# Designing a minibinder against a DUF771 domain-containing protein

This site on a DUF771 domain-containing protein mixes hydrophobic side chains with charged groups and exposed backbone. A binder has to cover the oily surface without stripping water from polar atoms that it leaves unpaired. All structures and binding effects described here came from computational prediction, not from experiment.

Target sequence: MKSQILRYPRLDEVLTVEETIREHSGEFKKKELWKRLPEKVLYQKYCRIIDYLSDTQKTAIDGEGKIGWIWNPELVKKYLKKPELIIR

Starting binder: DEEIKKLVEEALKIGEKDPNSQFGIIKYAVAKKIELLAKEAKSKDEFFDKLFELKKKLMKEERILFRIIMQNLLKEFGGESEELREKLKELIQ

Here is the predicted structure of the unmutated complex.
């Protein structure tokens, strides 16, 4: 029963994880970043939030497992205006 | 000179993966910036100096992708020379 109540992340939990990733972009692996959250979130729920952020292309994970912030639609728009940068 | 050419070719190959995503668009742009620096550099030492300068100027969204490129280059070429290994490790930090 308790685990089912906590299955779905609240929006404030998602935003907290986002802010923490933006602040520490590229500094921490998944579990280390979880320990730095300003408020406790169950690890299983945190993992679902990380998966969501990756699936929506807001974050990337490097070859050492460090999590970084990559969401920048204005930068993408800038690069899309330069045809030499578009892979066909 | 030939070493730099190999590094740039691999960086571009890494940058061309997943070309239609936001991840791939920014990554390819970073790879193209690395290619430009190789064309401008007069020596291997100058090329790496320019790479360190680029790293400092990149936006955070670009910097993580720069690290990914450098990490893949280290994996591919880090065994070829101690100097190359150390330079790539410094770029990854």
């Amino acid at each position: 029963m308790k685990s089912q109540i906590l299955r779905y992340p609240r929006l404030d939990e998602v935003l907290t994880v986002e802010e923490t990733i933006r602040e520490h972009s590229g500094e921490f692996k998944k579990k280390e970043l979880w320990k730095r959250l300003p408020e406790k979130v169950l690890y299983q729920k945190y993992c679902r939030i990380i998966d969501y952020l990756s699936d929506t292309q807001k974050t990337a994970i490097d070859g050492e497992g460090k999590i970084g912030w990559i969401w920048n639609p204005e930068l993408v728009k800038k690069y899309l205006k330069k045809p030499e940068l578009i892979i066909r | 000179d030939e070493e730099i050419k190999k590094l740039v070719e691999e960086a571009l190959k890494i940058g061309e993966k997943d070309p239609n995503s936001q991840f791939g668009i920014i990554k390819y742009a970073v790879a193209k910036k690395i290619e430009l620096l190789a064309k401008e550099a007069k020596s291997k030492d100058e090329f790496f100096d320019k790479l360190f300068e680029l790293k400092k100027k990149l936006m955070k969204e670009e910097r993580i992708l720069f690290r990914i490129i450098m990490q893949n280059l280290l994996k591919e070429f880090g065994g070829e020379s101690e100097e190359l290994r150390e330079k790539l490790k410094e770029l990854i930090q």

In the starting design, binder helix 2 lay mainly against a helical stretch of the target, while helix 4 crossed its strands and loops. Each mutant was compared with its parent, the best design up to that point.

## p.Glu61Met

In helix 4, p.Glu61Met was predicted to be harmful. Glutamate had rested against target Trp69, Ile70 and Asn72. Methionine exchanged Trp69 for Leu75, and binder Arg67 lost its salt bridge to target Glu64.

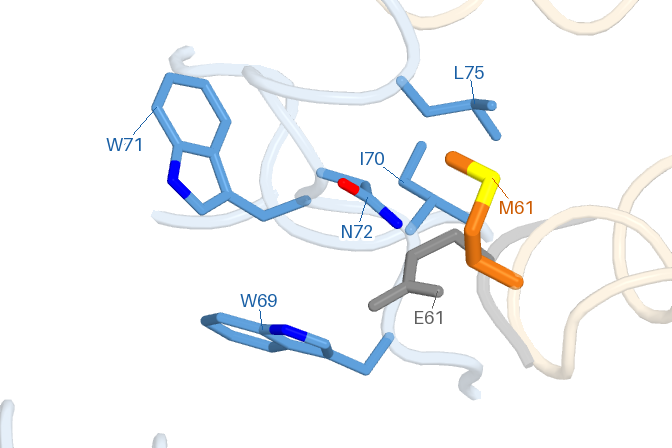
The p.Glu61Met mutation, with the old side chain gray, the new one orange, and target residues including Trp69, Asn72 and Leu75 blue. Here and below, any dashes link polar atoms that lie close in one sampled model; the discussion ignores those that don't recur across predictions.

## p.Glu61Leu

The p.Glu61Leu mutation was predicted to destabilize the complex. Of glutamate's target partners, leucine kept only Ile70, suggesting that a purely hydrophobic side chain suited this partly polar spot poorly.

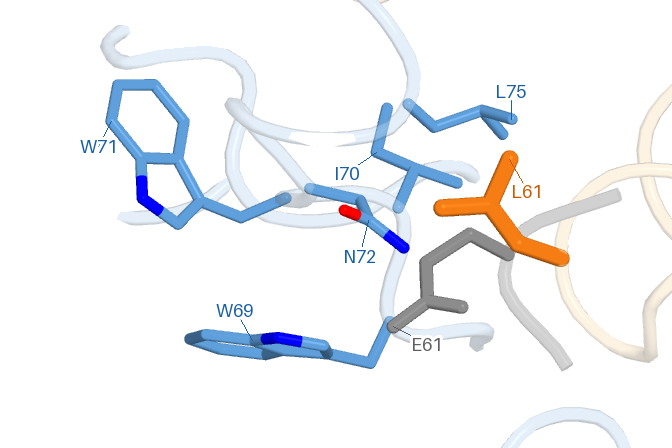
The p.Glu61Leu mutation beside target Trp69, Ile70 and Asn72.

## p.Lys60Arg

One residue earlier, p.Lys60Arg was predicted to be helpful, and this mutant became the parent. Lysine had donated a hydrogen bond to the backbone of target Arg22, whereas arginine lay against target Arg22, Ser25 and Trp69. Its flat guanidinium group probably offered more packing surface with the same charge.

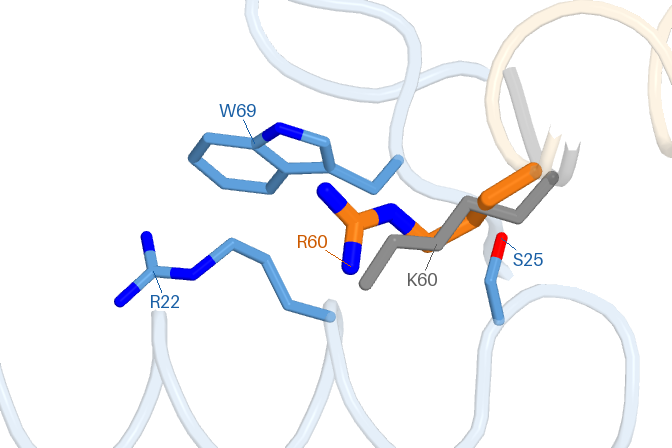
The p.Lys60Arg mutation with target Arg22, Ser25 and Trp69.

## p.Arg60Glu

Reversing that charge with p.Arg60Glu was predicted to be harmful. Glutamate retained target Ser25 but lost Arg22 and Trp69. No salt bridge to target Arg22 appeared, so reach and shape may have mattered more than opposite charges.

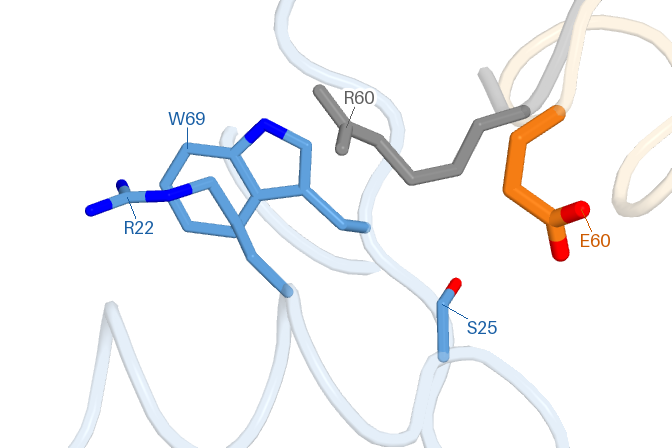
Target Arg22, Ser25 and Trp69 around p.Arg60Glu.

## p.Ile64Asp

The helix 4 mutation p.Ile64Asp was predicted to destabilize the complex severely. Isoleucine had covered target Asp62, Ile67 and Gly68, and the mutant could not be placed reliably on the target. Burying a carboxylate beside target Asp62 would plausibly be costly.

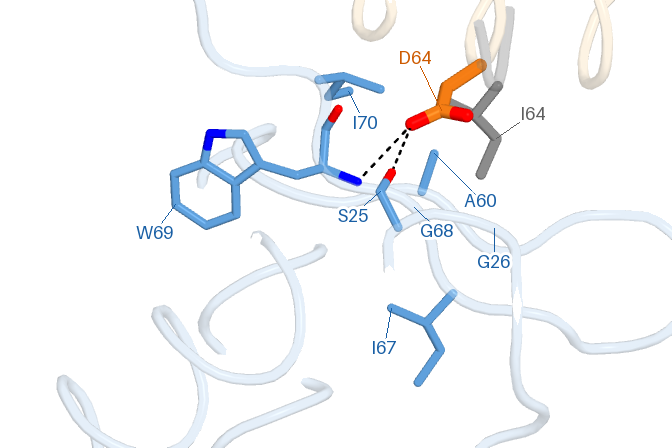
The p.Ile64Asp mutation near target Ala60, Ile67 and Gly68.

## p.Gln71Arg

Farther along helix 4, p.Gln71Arg was predicted to be very harmful. Glutamine had hydrogen-bonded to target Asp62 and the backbone of Gly63. Arginine only grazed Gly63, forming no salt bridge despite the acidic residues nearby.

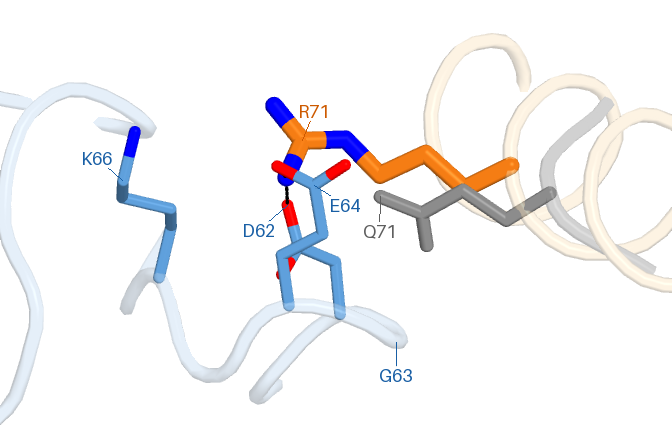
The p.Gln71Arg mutation facing target Asp62, Gly63 and Glu64.

## p.Glu61Trp

A large destabilization was predicted for p.Glu61Trp. In this parent, glutamate also hydrogen-bonded to target Asn72. Tryptophan gave up that bond, although it reached target Leu75 and Trp71 and bonded to the latter's backbone. Binder Arg60 lost its packing against target Arg22 and Ser25, so the bulky ring may have disturbed its neighbour.

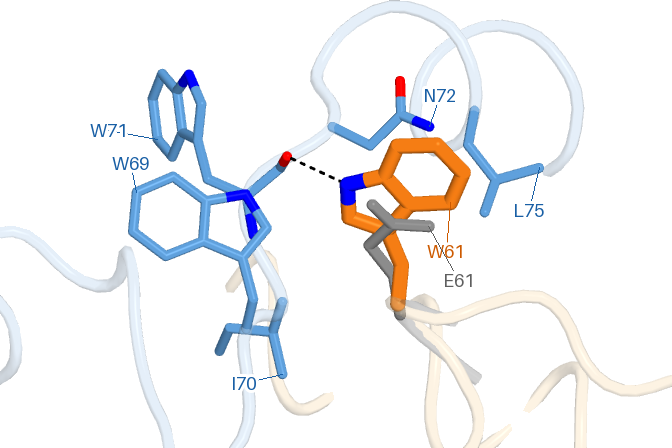
Target Trp69, Trp71, Asn72 and Leu75 around p.Glu61Trp.

## p.Ser21Arg

In the loop before helix 2, p.Ser21Arg was predicted to be harmful. Serine had scarcely reached target Gln57, while arginine settled against it. The contacts did not explain the loss.

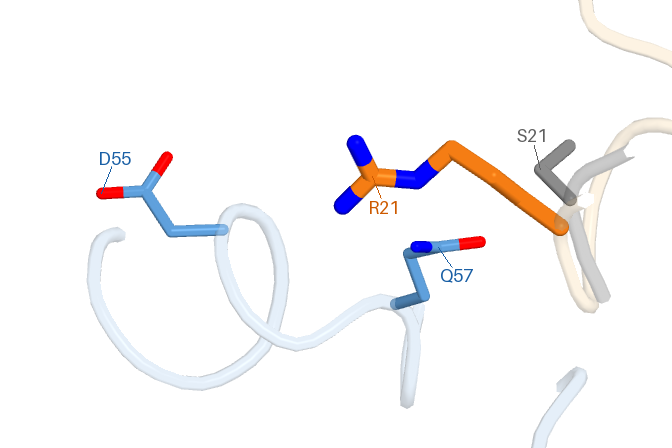
The p.Ser21Arg mutation near target Asp55 and Gln57.

## p.Ile64Phe

The p.Ile64Phe mutation was predicted to stabilize the complex and was carried forward with p.Lys60Arg. Phenylalanine kept isoleucine's contacts with target Asp62, Ile67 and Gly68 and added Gly26, Ala60, Ile61 and Ile70. The ring probably filled room left by the target's small glycine and alanine residues.

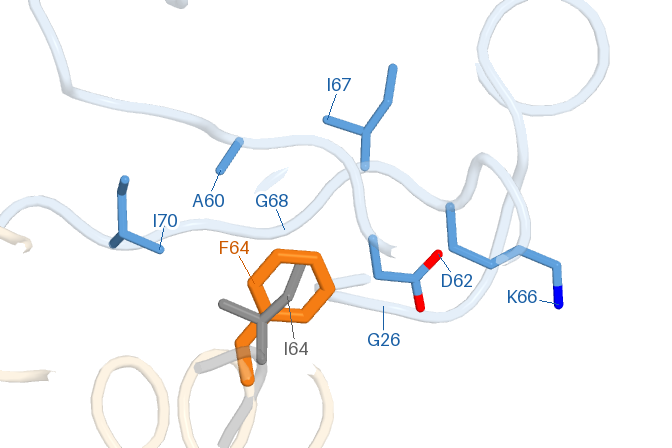
The p.Ile64Phe mutation among target Gly26, Ala60, Gly68 and Ile70.

## p.Glu62Arg

The charge reversal p.Glu62Arg, in helix 4, was predicted to be strongly harmful. Both side chains touched target Leu75, but only glutamate hydrogen-bonded to target Tyr79. That hydroxyl seemed to need an acceptor, which the arginine side chain could not supply.

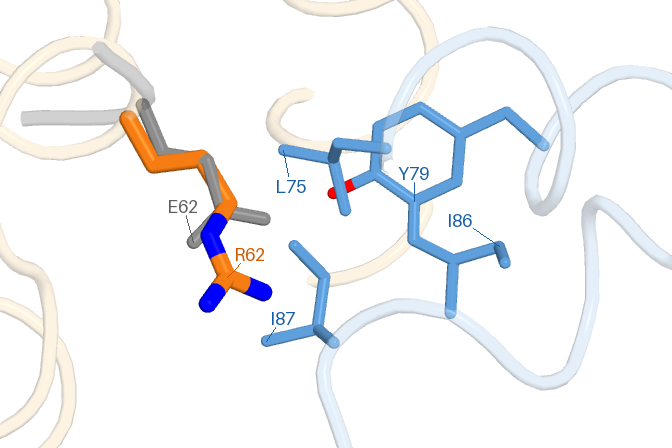
The p.Glu62Arg mutation beside target Leu75 and Tyr79.

## p.Arg67Lys

Also in helix 4, p.Arg67Lys was predicted to be harmless, but it brought no gain and was not kept. Lysine preserved arginine's hydrogen bond to the backbone of target Gly26 and its salt bridge to target Asp62, adding another to target Glu64. Either cation apparently served.

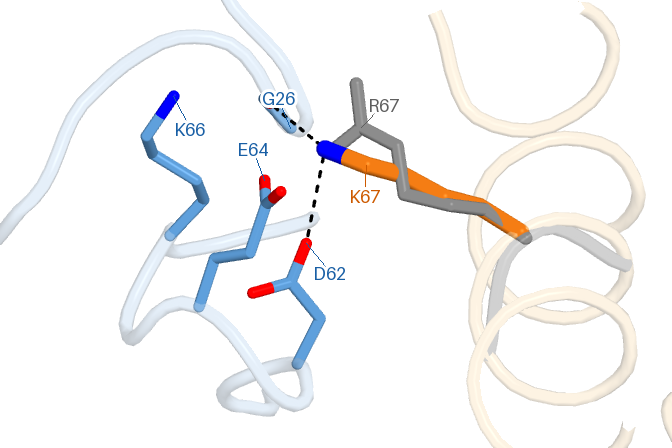
Target Gly26, Asp62 and Glu64 around p.Arg67Lys.

## p.Ala29Tyr

In helix 2, p.Ala29Tyr was predicted to leave stability about the same, and the parent stayed. Alanine had touched target Tyr79, and tyrosine extended to Leu85 and Ile86 as well. Binder Tyr28 lost contact with target Leu85, perhaps offsetting the gain.

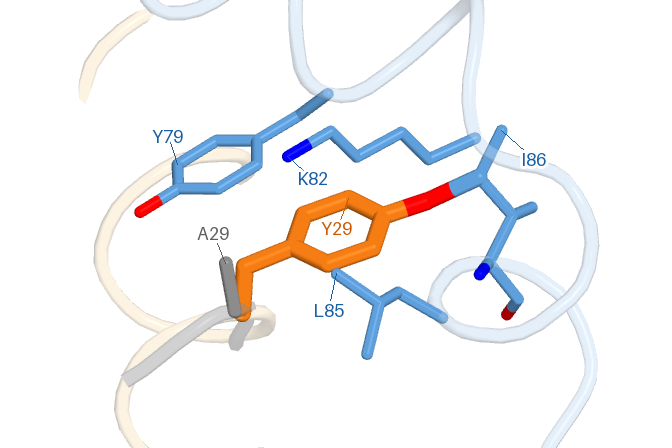
The p.Ala29Tyr mutation with target Tyr79, Leu85 and Ile86.

## p.Tyr28Leu

The adjacent mutation p.Tyr28Leu was predicted to be neutral and was not retained. Tyrosine had lain against target Leu85, Ile86 and Ile87, while leucine made no lasting contact. Packing on this end of the target chain seemed to contribute little.

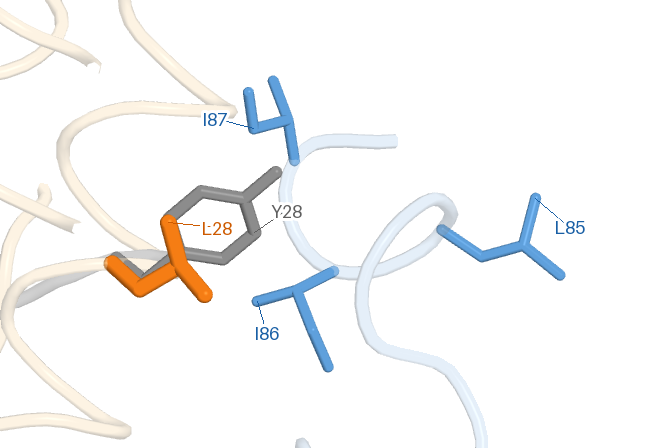
The p.Tyr28Leu mutation near target Leu85, Ile86 and Ile87.

## p.Gln71Arg

Repeated in the parent carrying Phe64, p.Gln71Arg was predicted to be harmful. This time arginine formed salt bridges with target Asp62 and Glu64, but glutamine's bond to the backbone of target Gly63 was again lost. The ion pairs apparently did not replace a well-placed amide.

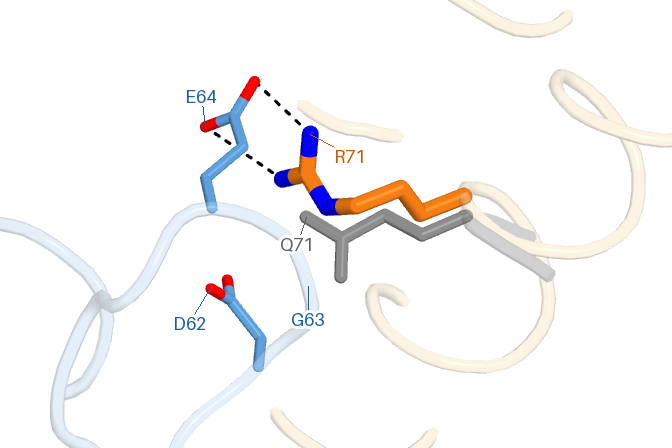
Target Asp62, Gly63 and Glu64 beside p.Gln71Arg.

## p.Glu62Val

For p.Glu62Val, the prediction was a much less stable complex. Valine only brushed target Leu75 and could not hydrogen-bond to target Tyr79. Both replacements of binder Glu62 lost that bond, supporting its importance.

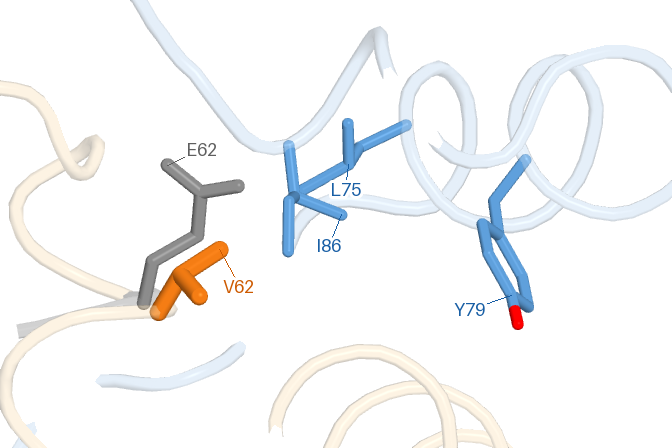
The p.Glu62Val mutation facing target Leu75 and Tyr79.

## p.Phe64Trp

Enlarging the ring with p.Phe64Trp was predicted to be very harmful. Tryptophan kept most of phenylalanine's partners but traded target Ala60 for Lys66, and binder Leu65 lost contact with target Ile70. The indole may have been too large to seat properly.

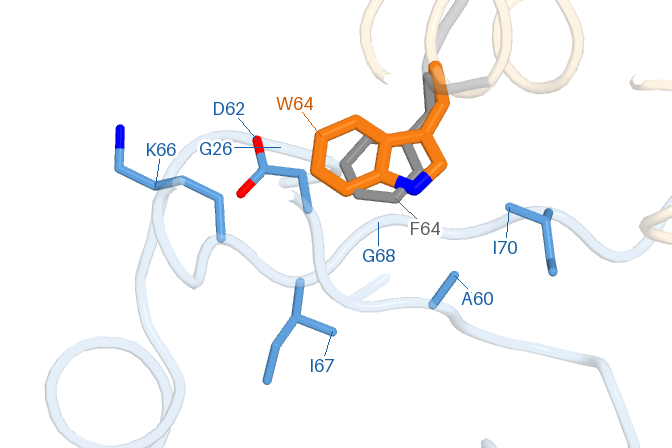
The p.Phe64Trp mutation among target Ala60, Lys66 and Ile70.

## p.Glu61Asp

The p.Glu61Asp mutation was predicted to destabilize the complex greatly. Aspartate kept the charge and the hydrogen bond to target Asn72, but lost packing against target Trp69 and Asn72. Taken together, the variants here suggested that both glutamate's length and its polar tip mattered.

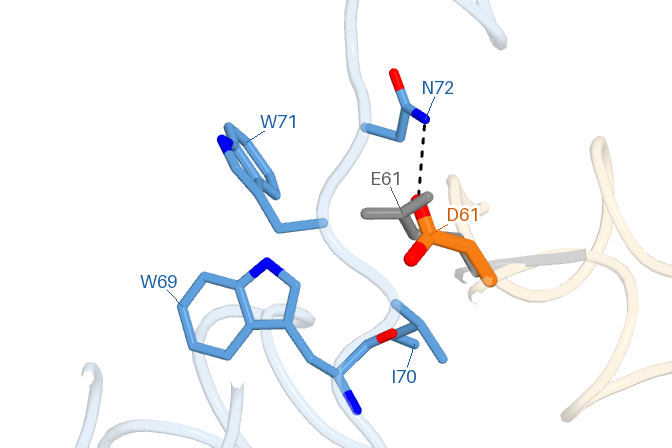
Target Trp69, Ile70 and Asn72 around p.Glu61Asp.

## p.Phe23Pro

Near the start of helix 2, p.Phe23Pro was predicted to be helpful and was kept. Proline touched target Gln57 and Ile70 just as phenylalanine had, so the contacts left the gain unexplained. Proline often suits a helix's first turn and may have steadied the backbone.

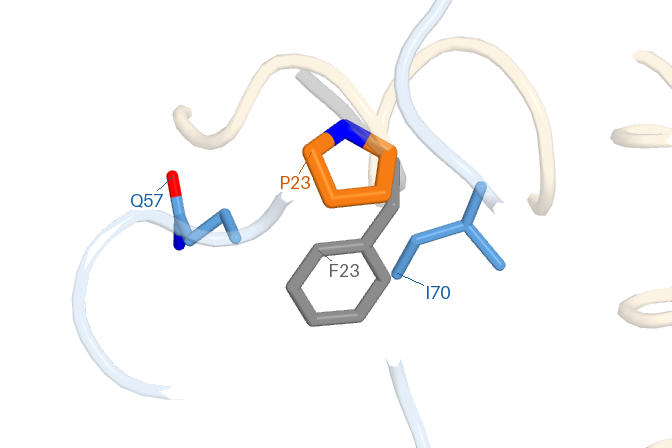
The p.Phe23Pro mutation with target Gln57 and Ile70.

## p.Phe23Pro/p.Lys60Arg/p.Ile64Phe

The best design carried p.Phe23Pro/p.Lys60Arg/p.Ile64Phe. Its interface was modelled with confidence, and its complex was predicted to be far more stable than the starting one.

Final binder: DEEIKKLVEEALKIGEKDPNSQPGIIKYAVAKKIELLAKEAKSKDEFFDKLFELKKKLMREERFLFRIIMQNLLKEFGGESEELREKLKELIQ

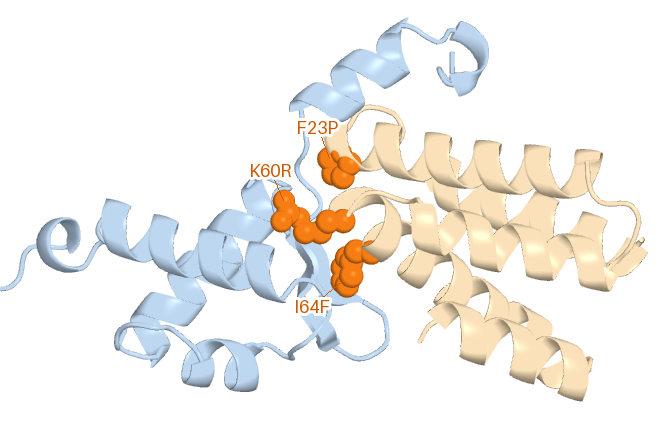
The final complex, with the target pale blue, the binder pale orange and the mutated side chains as orange spheres.

## What this target wants from a binder

The predictions favored a close fit along binder helix 4. Position 64 did best with phenylalanine over the target's strands, and position 60 with arginine. Glutamate was preferred at 61, against target Trp69, Ile70 and Asn72, and at 62, bonded to target Tyr79. Around target Asp62, the predictions favored glutamine at binder position 71 and either arginine or lysine at 67.

On helix 2, they favored proline at 23, with serine rather than arginine in the loop at 21, while 28 and 29 tolerated the changes tried. Binder Ile25 and Ile26 covered the hydrophobic surface around target Val76 but were never varied.

The changes predicted to be most worth avoiding were aspartate or tryptophan at binder position 64, replacement of either interface glutamate at 61 or 62, and arginine at 71, even though the target beside it was acidic.